Researcher: The target is a bacterial rhodanese domain-containing protein: MAHSQRFLDLCNEARKVVKECSCDDVKQWQDEGKQFVLVDVREESEWAASRISGAEYMGRGIIERDLEGKYPALDTCIVLYCGGGYRSALSAEFIQRMGYTDVISMDGGFREWKMKSYPISK

The starting design is a 92-residue minibinder: MSEADREFRDAIKDFTDRVYDSASELTDEQERALHDFIEAVKKGDAKAMEKALEAVEKNEKNPIEIPEDAVKDFIEAHKEYRRKKAEEKKAQ

Modelled complex:
């Protein structure tokens, strides 16, 4: 659970060049009916246990391969989340390099989402 | 978001990581209590902090012990955050 300093350094460099939002932003966007795709980039076992309601799965190991096949429009609004907002920042950076122009990493991730008692599904 | 704000949000994440190192999973009640503890620290409400921390640890179905240094480090991070925010106001 504790992150190594080298991992944090890598993620914090990505966070300098990616857009971030809060869990509250995402919850509000869902309540307003905003059109966006919420993507869980965690491991399959984490997804299988529980996930944010309304999310779909494309783990970090597959998202670059699979994203364009499902969301070919490069201006699709895509919000990525992981456990705490670090892994998703890395994925957001690579997705931006693929040409996606509206990619956002949700800071706080699934852990903060649960602590706020926001909707989850199993 | 200022550097101080980001640092404090990261301190919250570090604290919650250390809580989950003490238990692989928390009950819904414990997760709500953990949120209450974090909010009580933000407010400086010592009675609310003690009450919430007890609710996290003394759960009948899932008793856990949060390391005292994790709690202490988080409280200290909030004090440092307050100090940096006060300095930002004077500089602006």
């Amino acid at each position: 659970m504790a992150h190594s300093q080298r991992f944090l350094d890598l993620c914090n460099e990505a966070r300098k060049v990616v857009k971030e939002c809060s869990c509250d932003d995402v919850k509000q966007w869902q309540d307003e009916g905003k059109q966006f795709v919420l993507v869980d980039v965690r491991e399959e076992s984490e997804w299988a246990a529980s996930r944010i309601s309304g999310a779909e799965y494309m783990g970090r190991g597959i998202i670059e391969r699979d994203l364009e096949g499902k969301y070919p429009a490069l201006d699709t609004c895509i919000v990525l989340y992981c456990g705490g907002g670090y892994r998703s920042a890395l994925s957001a950076e690579f997705i931006q390099r693929m040409g996606y122009t509206d990619v956002i990493s949700m800071d706080g991730g699934f852990r903060e989402w649960k602590m706020k008692s926001y909707p989850i599904s199993k | 978001m200022s550097e101080a704000d980001r640092e404090f949000r990261d301190a919250i994440k570090d604290f919650t990581d250390r809580v989950y190192d003490s238990a692989s999973e928390l009950t819904d009640e414990q997760e709500r209590a953990l949120h209450d503890f974090i909010e009580a620290v933000k407010k400086g409400d010592a009675k609310a902090m003690e009450k919430a921390l007890e609710a996290v640890e003394k759960n009948e179905k899932n008793p856990i012990e949060i390391p005292e240094d994790a709690v202490k480090d988080f409280i200290e991070a909030h004090k440092e955050y307050r100090r940096k925010k006060a300095e930002e106001k004077k500089a602006q």

How does it sit?

Modeller: On binder helix 1, Arg9 and Lys13 pair with target Asp107, Asp10 with target Arg15, and Asp17 with target Arg111. Helix 2 rests Leu34, His35 and Ile38 against target Met115. All structures and binding effects here are computed and would need experimental confirmation. Each candidate makes substitutions in the template, the best binder so far.

Researcher: Arg9 pairs with target Asp107 and Glu112, Asp10 with target Arg15, and Glu31 with target Lys114; Asp21 touches target Met1. What do Arg9Asp, Asp10Glu, Asp21Leu and Glu31Arg together do to affinity?

Modeller: They lower predicted affinity sharply, leaving no reliable pose. The two charge reversals probably turn attraction into repulsion, though neither is isolated.

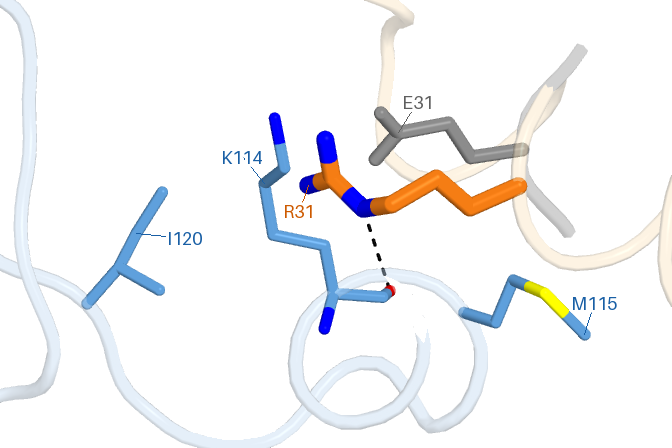
Glu31Arg near target Lys114, Met115 and Ile120, with the old side chain gray, the new orange and target residues blue. Only one of the repeated predictions is pictured each time, with dashes for its possible hydrogen bonds; the text goes by what most predictions agree on, which may be fewer bonds.

Researcher: Arg32, on helix 2, grazes target Ser117. Does Arg32Val leave binding unchanged?

Modeller: Yes, predicted binding is about the same. Valine also just brushes that serine, suggesting a peripheral position. The template stays.

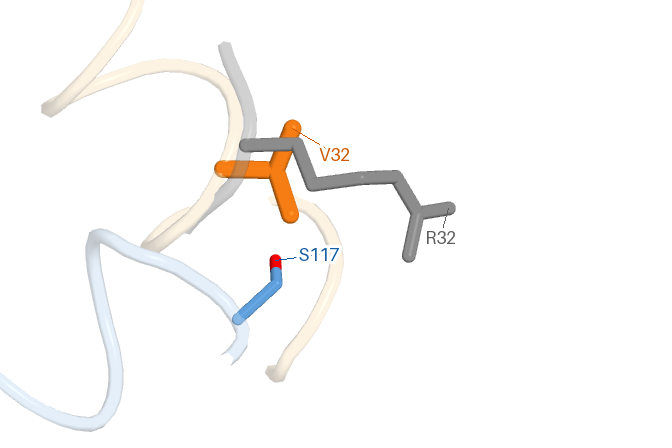
Arg32Val beside target Ser117.

Researcher: Rank Arg9Val, Asp10Thr, Tyr20Phe and Asp21Arg against the template, where Tyr20 lies against target Arg111 and the others contact the target as before.

Modeller: The template is predicted to bind far more strongly. The candidate has no dependable placement, possibly because neutral residues at 9 and 10 cannot form salt bridges.

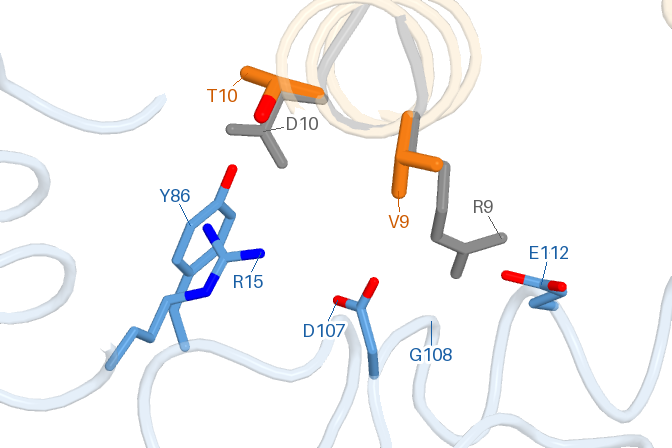
Arg9Val and Asp10Thr laid onto the earlier pose, near target Arg15, Asp107 and Glu112.

Researcher: Ile12, on helix 1, makes no lasting target contact. Tell me what Ile12Lys does to affinity.

Modeller: Modelled affinity drops steeply, with no clear pose. Target contacts don't explain this; lysine might disturb the binder's own hydrophobic packing.

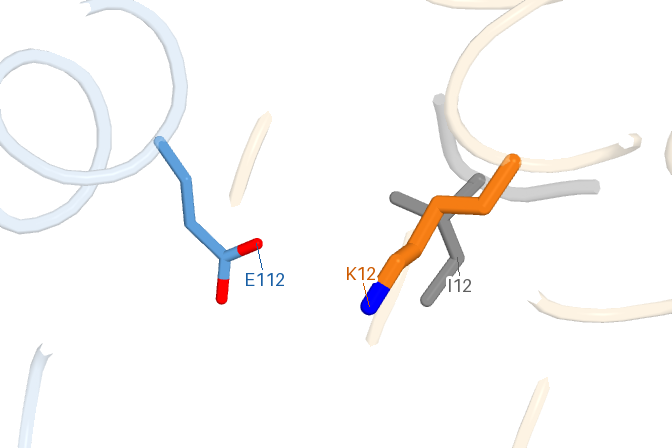
Ile12Lys near target Glu112.

Researcher: Do Asp10Leu, Lys13Gly, Glu31Asp and Ile38Val leave binding unchanged? Lys13 touches target Gly84, Tyr86 and Asp107; the others meet target Arg15, Lys114 and Met115, respectively.

Modeller: No, predicted binding falls greatly, and no convincing pose emerges. Lost salt bridges or a helix loosened by glycine could contribute.

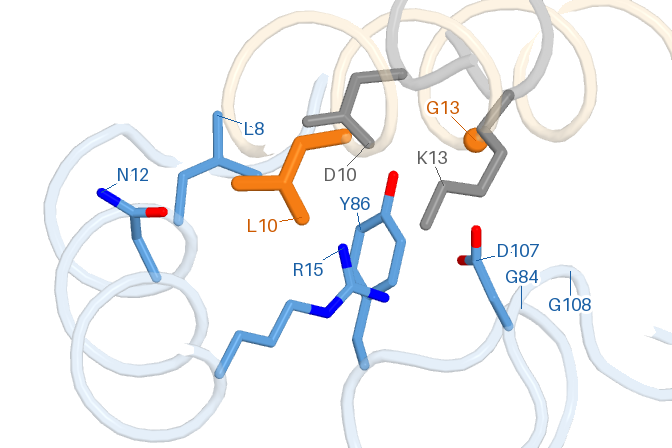
Lys13Gly and Asp10Leu near target Arg15, Gly84, Tyr86 and Asp107.

Researcher: Rank Arg9Glu, Lys13Glu, His35Arg and Lys47Glu against the template. Arg9 and Lys13 share target Asp107, His35 touches target Met115, and Lys47, on helix 3, has no regular target partner.

Modeller: The template is far stronger in the predictions, which cannot place the candidate reliably. Two new acids facing target Asp107 plausibly repel it.

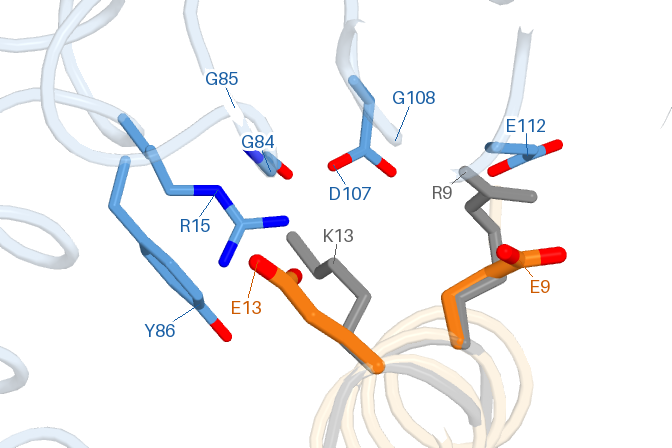
Lys13Glu and Arg9Glu laid onto the earlier pose, near target Tyr86, Asp107 and Glu112.

Researcher: Glu31, on helix 2, forms a salt bridge with target Lys114. What does Glu31Tyr do to affinity?

Modeller: It raises predicted affinity and joins the template. Tyrosine hydrogen-bonds to target Lys114 and lies against target Arg111, Lys114 and Met115. Its ring probably suits their long nonpolar stretches, while its hydroxyl can preserve a polar link.

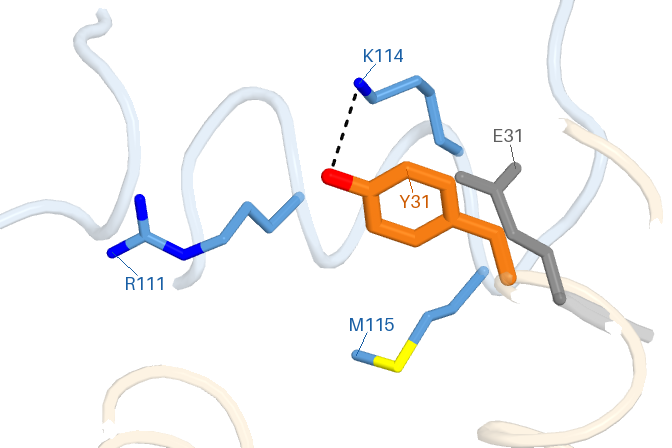
Glu31Tyr among target Arg111, Lys114 and Met115.

Researcher: His35 rests on target Met115. Does His35Arg alone leave binding unchanged?

Modeller: No, computed binding goes down. Arginine adds hydrogen bonds to target Ser117 and the Met115 backbone, and binder Asp17 reaches target His3, but binder Ile38 loses target Met115. That lost packing may outweigh the gains.

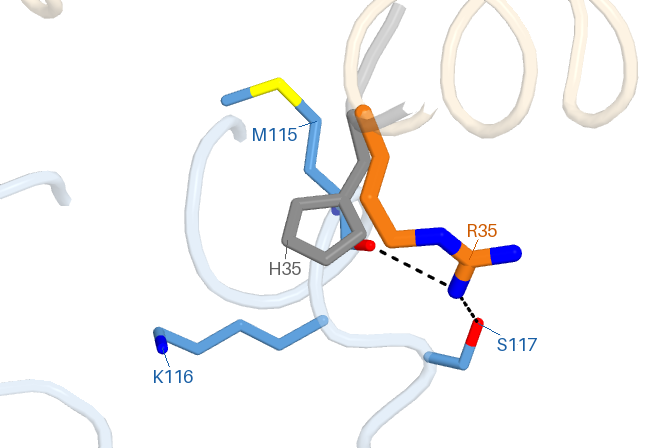
His35Arg near target Met115, Lys116 and Ser117.

Researcher: Arg6, on helix 1, pairs with target Glu20 while close to target Arg15. Which binds more strongly, Arg6Asn or the template?

Modeller: The template, by prediction. Asparagine holds no steady contact, binder Asp10 loses target Arg15, and binder Asp17 loses a hydrogen bond to target His3. Arginine may help position this helix.

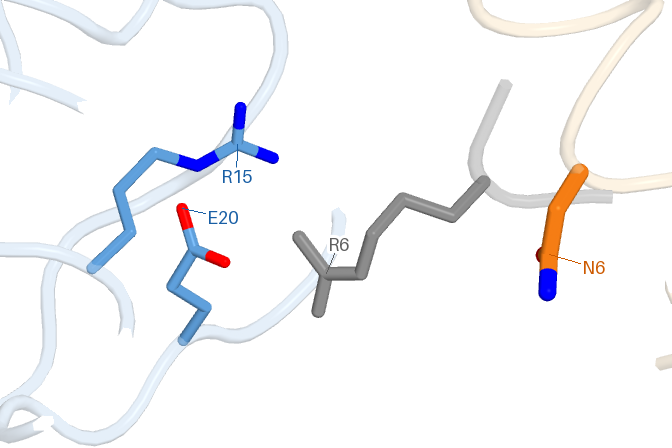
Arg6Asn near target Arg15 and Glu20.

Researcher: Asp10 pairs with target Arg15 but sits near the like-charged target Asp107. Tell me what Asp10Ile does to affinity.

Modeller: It greatly lowers expected affinity, leaving the pose uncertain. The salt bridge apparently matters more than relieving the nearby repulsion.

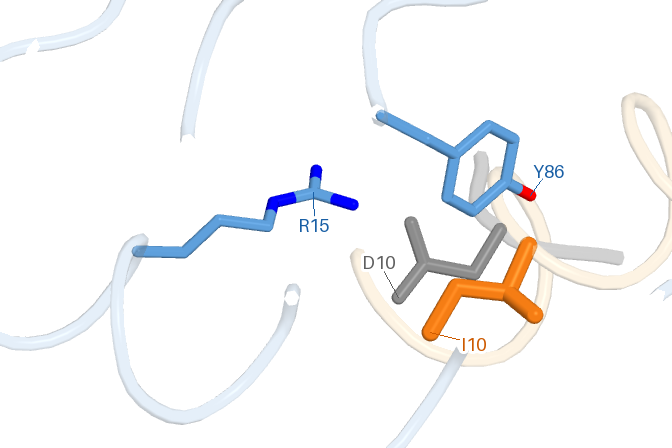
Asp10Ile near target Arg15 and Tyr86.

Researcher: Lys13 bridges to target Asp107, touches target Tyr86 and hydrogen-bonds to the target's Gly84 backbone. Does Lys13Glu leave binding unchanged?

Modeller: No, modelled binding weakens. Glutamate keeps target Tyr86 and finds target His3 and Arg111, but lysine's other links go, as does binder Asp10's salt bridge. The new partners seem insufficient compensation.

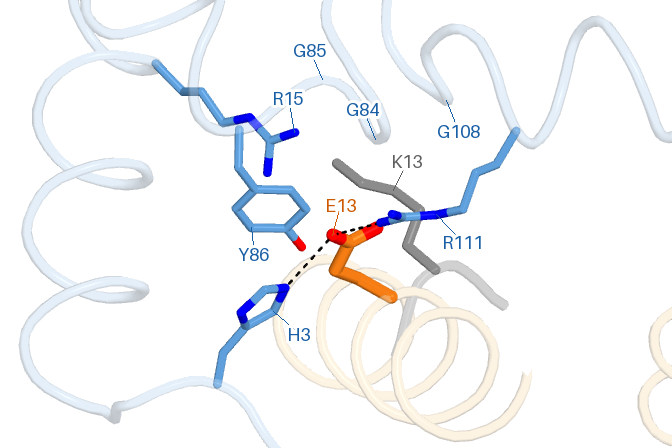
Lys13Glu near target His3, Gly84, Tyr86 and Arg111.

Researcher: Tyr31 covers target Arg111, Lys114 and Met115. How does Tyr31Asp rank against the template?

Modeller: The template is predicted to bind more strongly. Aspartate touches only target Lys114, without the hydrogen bond, supporting the idea that tyrosine's reach and surface matter.

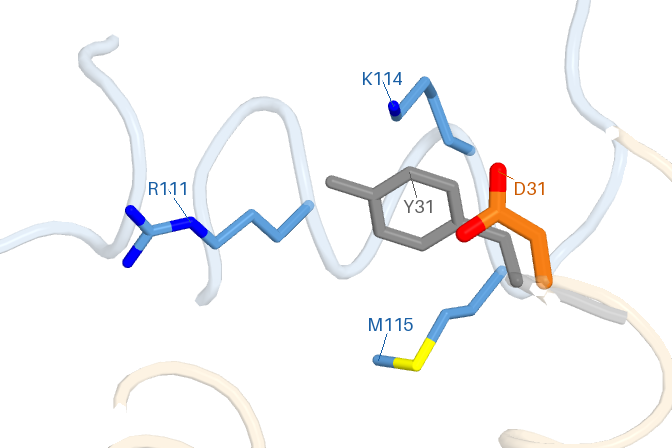
Tyr31Asp near target Arg111, Lys114 and Met115.

Researcher: His35 still leans on target Met115. What does His35Gly do to affinity?

Modeller: It raises computed affinity and is carried forward. Glycine hardly reaches that methionine, so the contacts don't explain the gain.

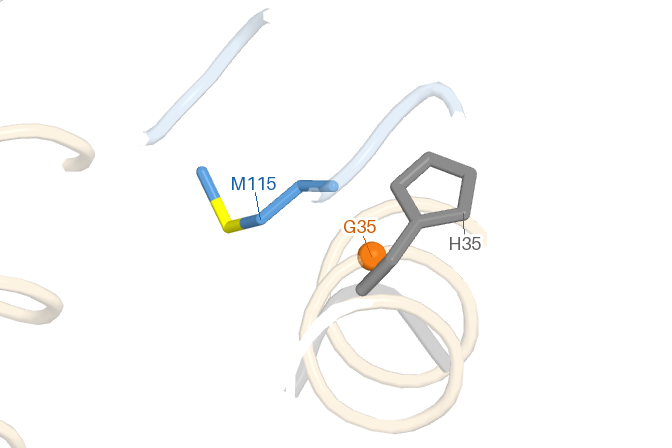
His35Gly beside target Met115.

Researcher: Thr16, on helix 1, also touches target Met115. Does Thr16Ile leave binding unchanged?

Modeller: No, predicted binding falls sharply, although isoleucine contacts both target Arg111 and Met115. This spot may need a smaller or more polar side chain.

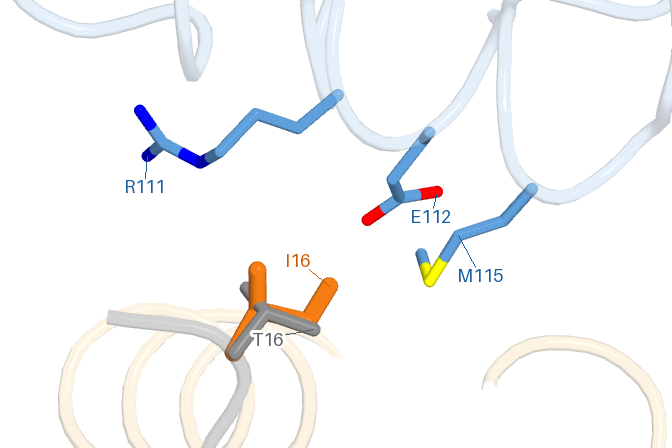
Thr16Ile near target Arg111, Glu112 and Met115.

Researcher: Rank Lys13Arg, Tyr20Glu, Arg32Val and Gly35Trp against the template. There, Lys13 contacts target Tyr86 and Asp107, Tyr20 has no stable target contact, and Arg32 and Gly35 skim the patch around target Met115.

Modeller: The candidate appears stronger in the predictions and becomes the template. Arg13 keeps lysine's partners and hydrogen-bonds to target Gly84, Tyr86 and Arg111. Binder Glu20 pairs with target Arg111, which also gains a hydrogen bond from binder Thr16. Trp35 covers target Glu112, Met115 and Lys116, Val32 stays marginal, and binder Arg6 loses its salt bridge. Charge pairing and broader packing probably help, but no single substitution can be credited.

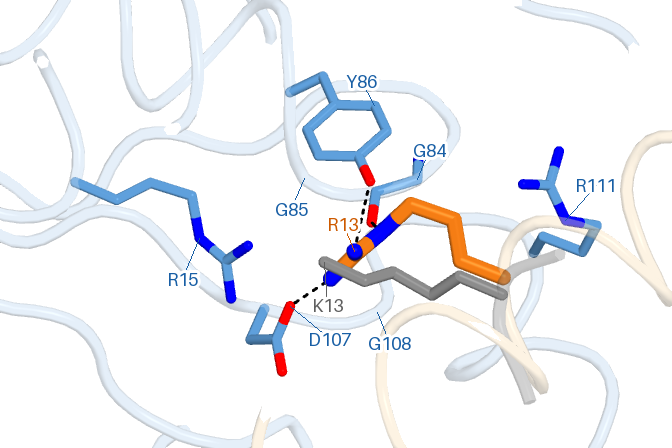
Lys13Arg near target Gly84, Tyr86, Asp107 and Arg111.

Researcher: Thr16 now hydrogen-bonds to target Arg111 while touching target Met115. What does Thr16Ile do to affinity here?

Modeller: It lowers predicted affinity. Isoleucine touches both but loses the hydrogen bond; binder Tyr31 loses target Lys114, and binder Ile38 loses target Met115. Since isoleucine also hurts in the template lacking that bond, bulk may be the shared problem.

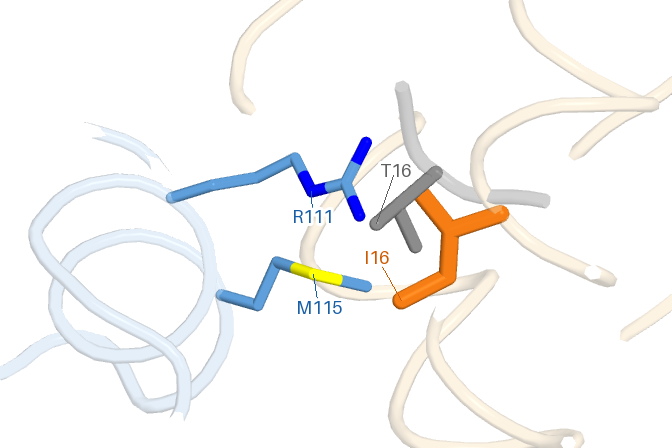
Thr16Ile beside target Arg111 and Met115.

Researcher: Arg9 and Arg13 pair with target Asp107, Asp21 grazes target Ala2, and Tyr31 contacts target Lys114 and Met115. Do Arg9His, Arg13Glu, Asp21Leu and Tyr31Thr leave binding unchanged?

Modeller: No, expected binding drops greatly, with no trustworthy pose. Losing both arginines and the tyrosine ring plausibly undermines the contacts of both helices.

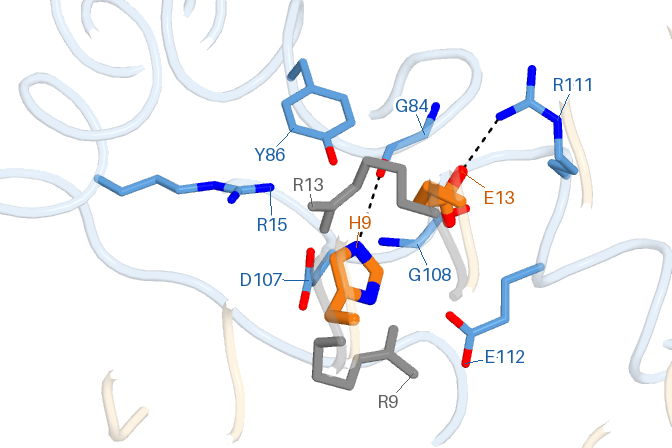
Arg13Glu and Arg9His near target Asp107, Arg111 and Glu112.

Researcher: Which design is best overall?

Modeller: The one carrying Lys13Arg, Tyr20Glu, Glu31Tyr, Arg32Val and His35Trp, predicted to bind far better than the start: MSEADREFRDAIRDFTDRVEDSASELTDEQYVALWDFIEAVKKGDAKAMEKALEAVEKNEKNPIEIPEDAVKDFIEAHKEYRRKKAEEKKAQ

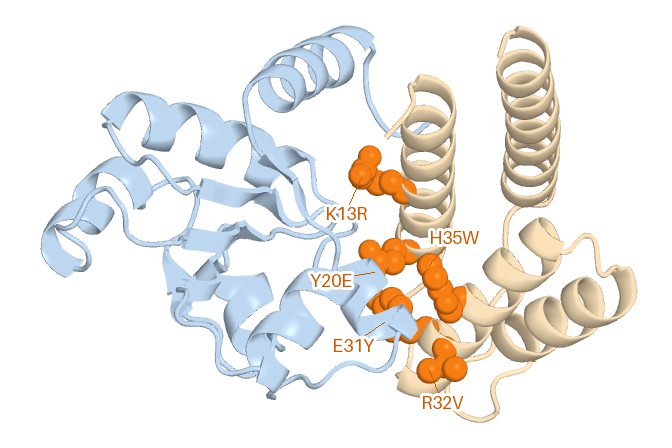
The final complex, with the target pale blue, the binder pale orange and side chains that differ from the start as orange spheres.

Researcher: What does this target want from a binder?

Modeller: The predictions favor matched charges along helix 1: positive side chains at 9 and 13 for target Asp107, with 9 also reaching target Glu112, aspartate at 10 for target Arg15, and acids at 17 and 20 for target Arg111. They prefer small, polar threonine to isoleucine at 16.

On helix 2, they favor surrounding target Met115 with Tyr31 and hydrophobic Leu34 and Ile38, while 35 accepts glycine or, alongside other substitutions, tryptophan. The roles of binder positions 9, 17, 20, 34 and 38 rest on contacts or grouped substitutions only.

They disfavor reversing the charge at 13, removing it at 6 or 10, and placing lysine at 12, aspartate at 31 or arginine at 35. Extra contacts alone do not guarantee better predicted binding.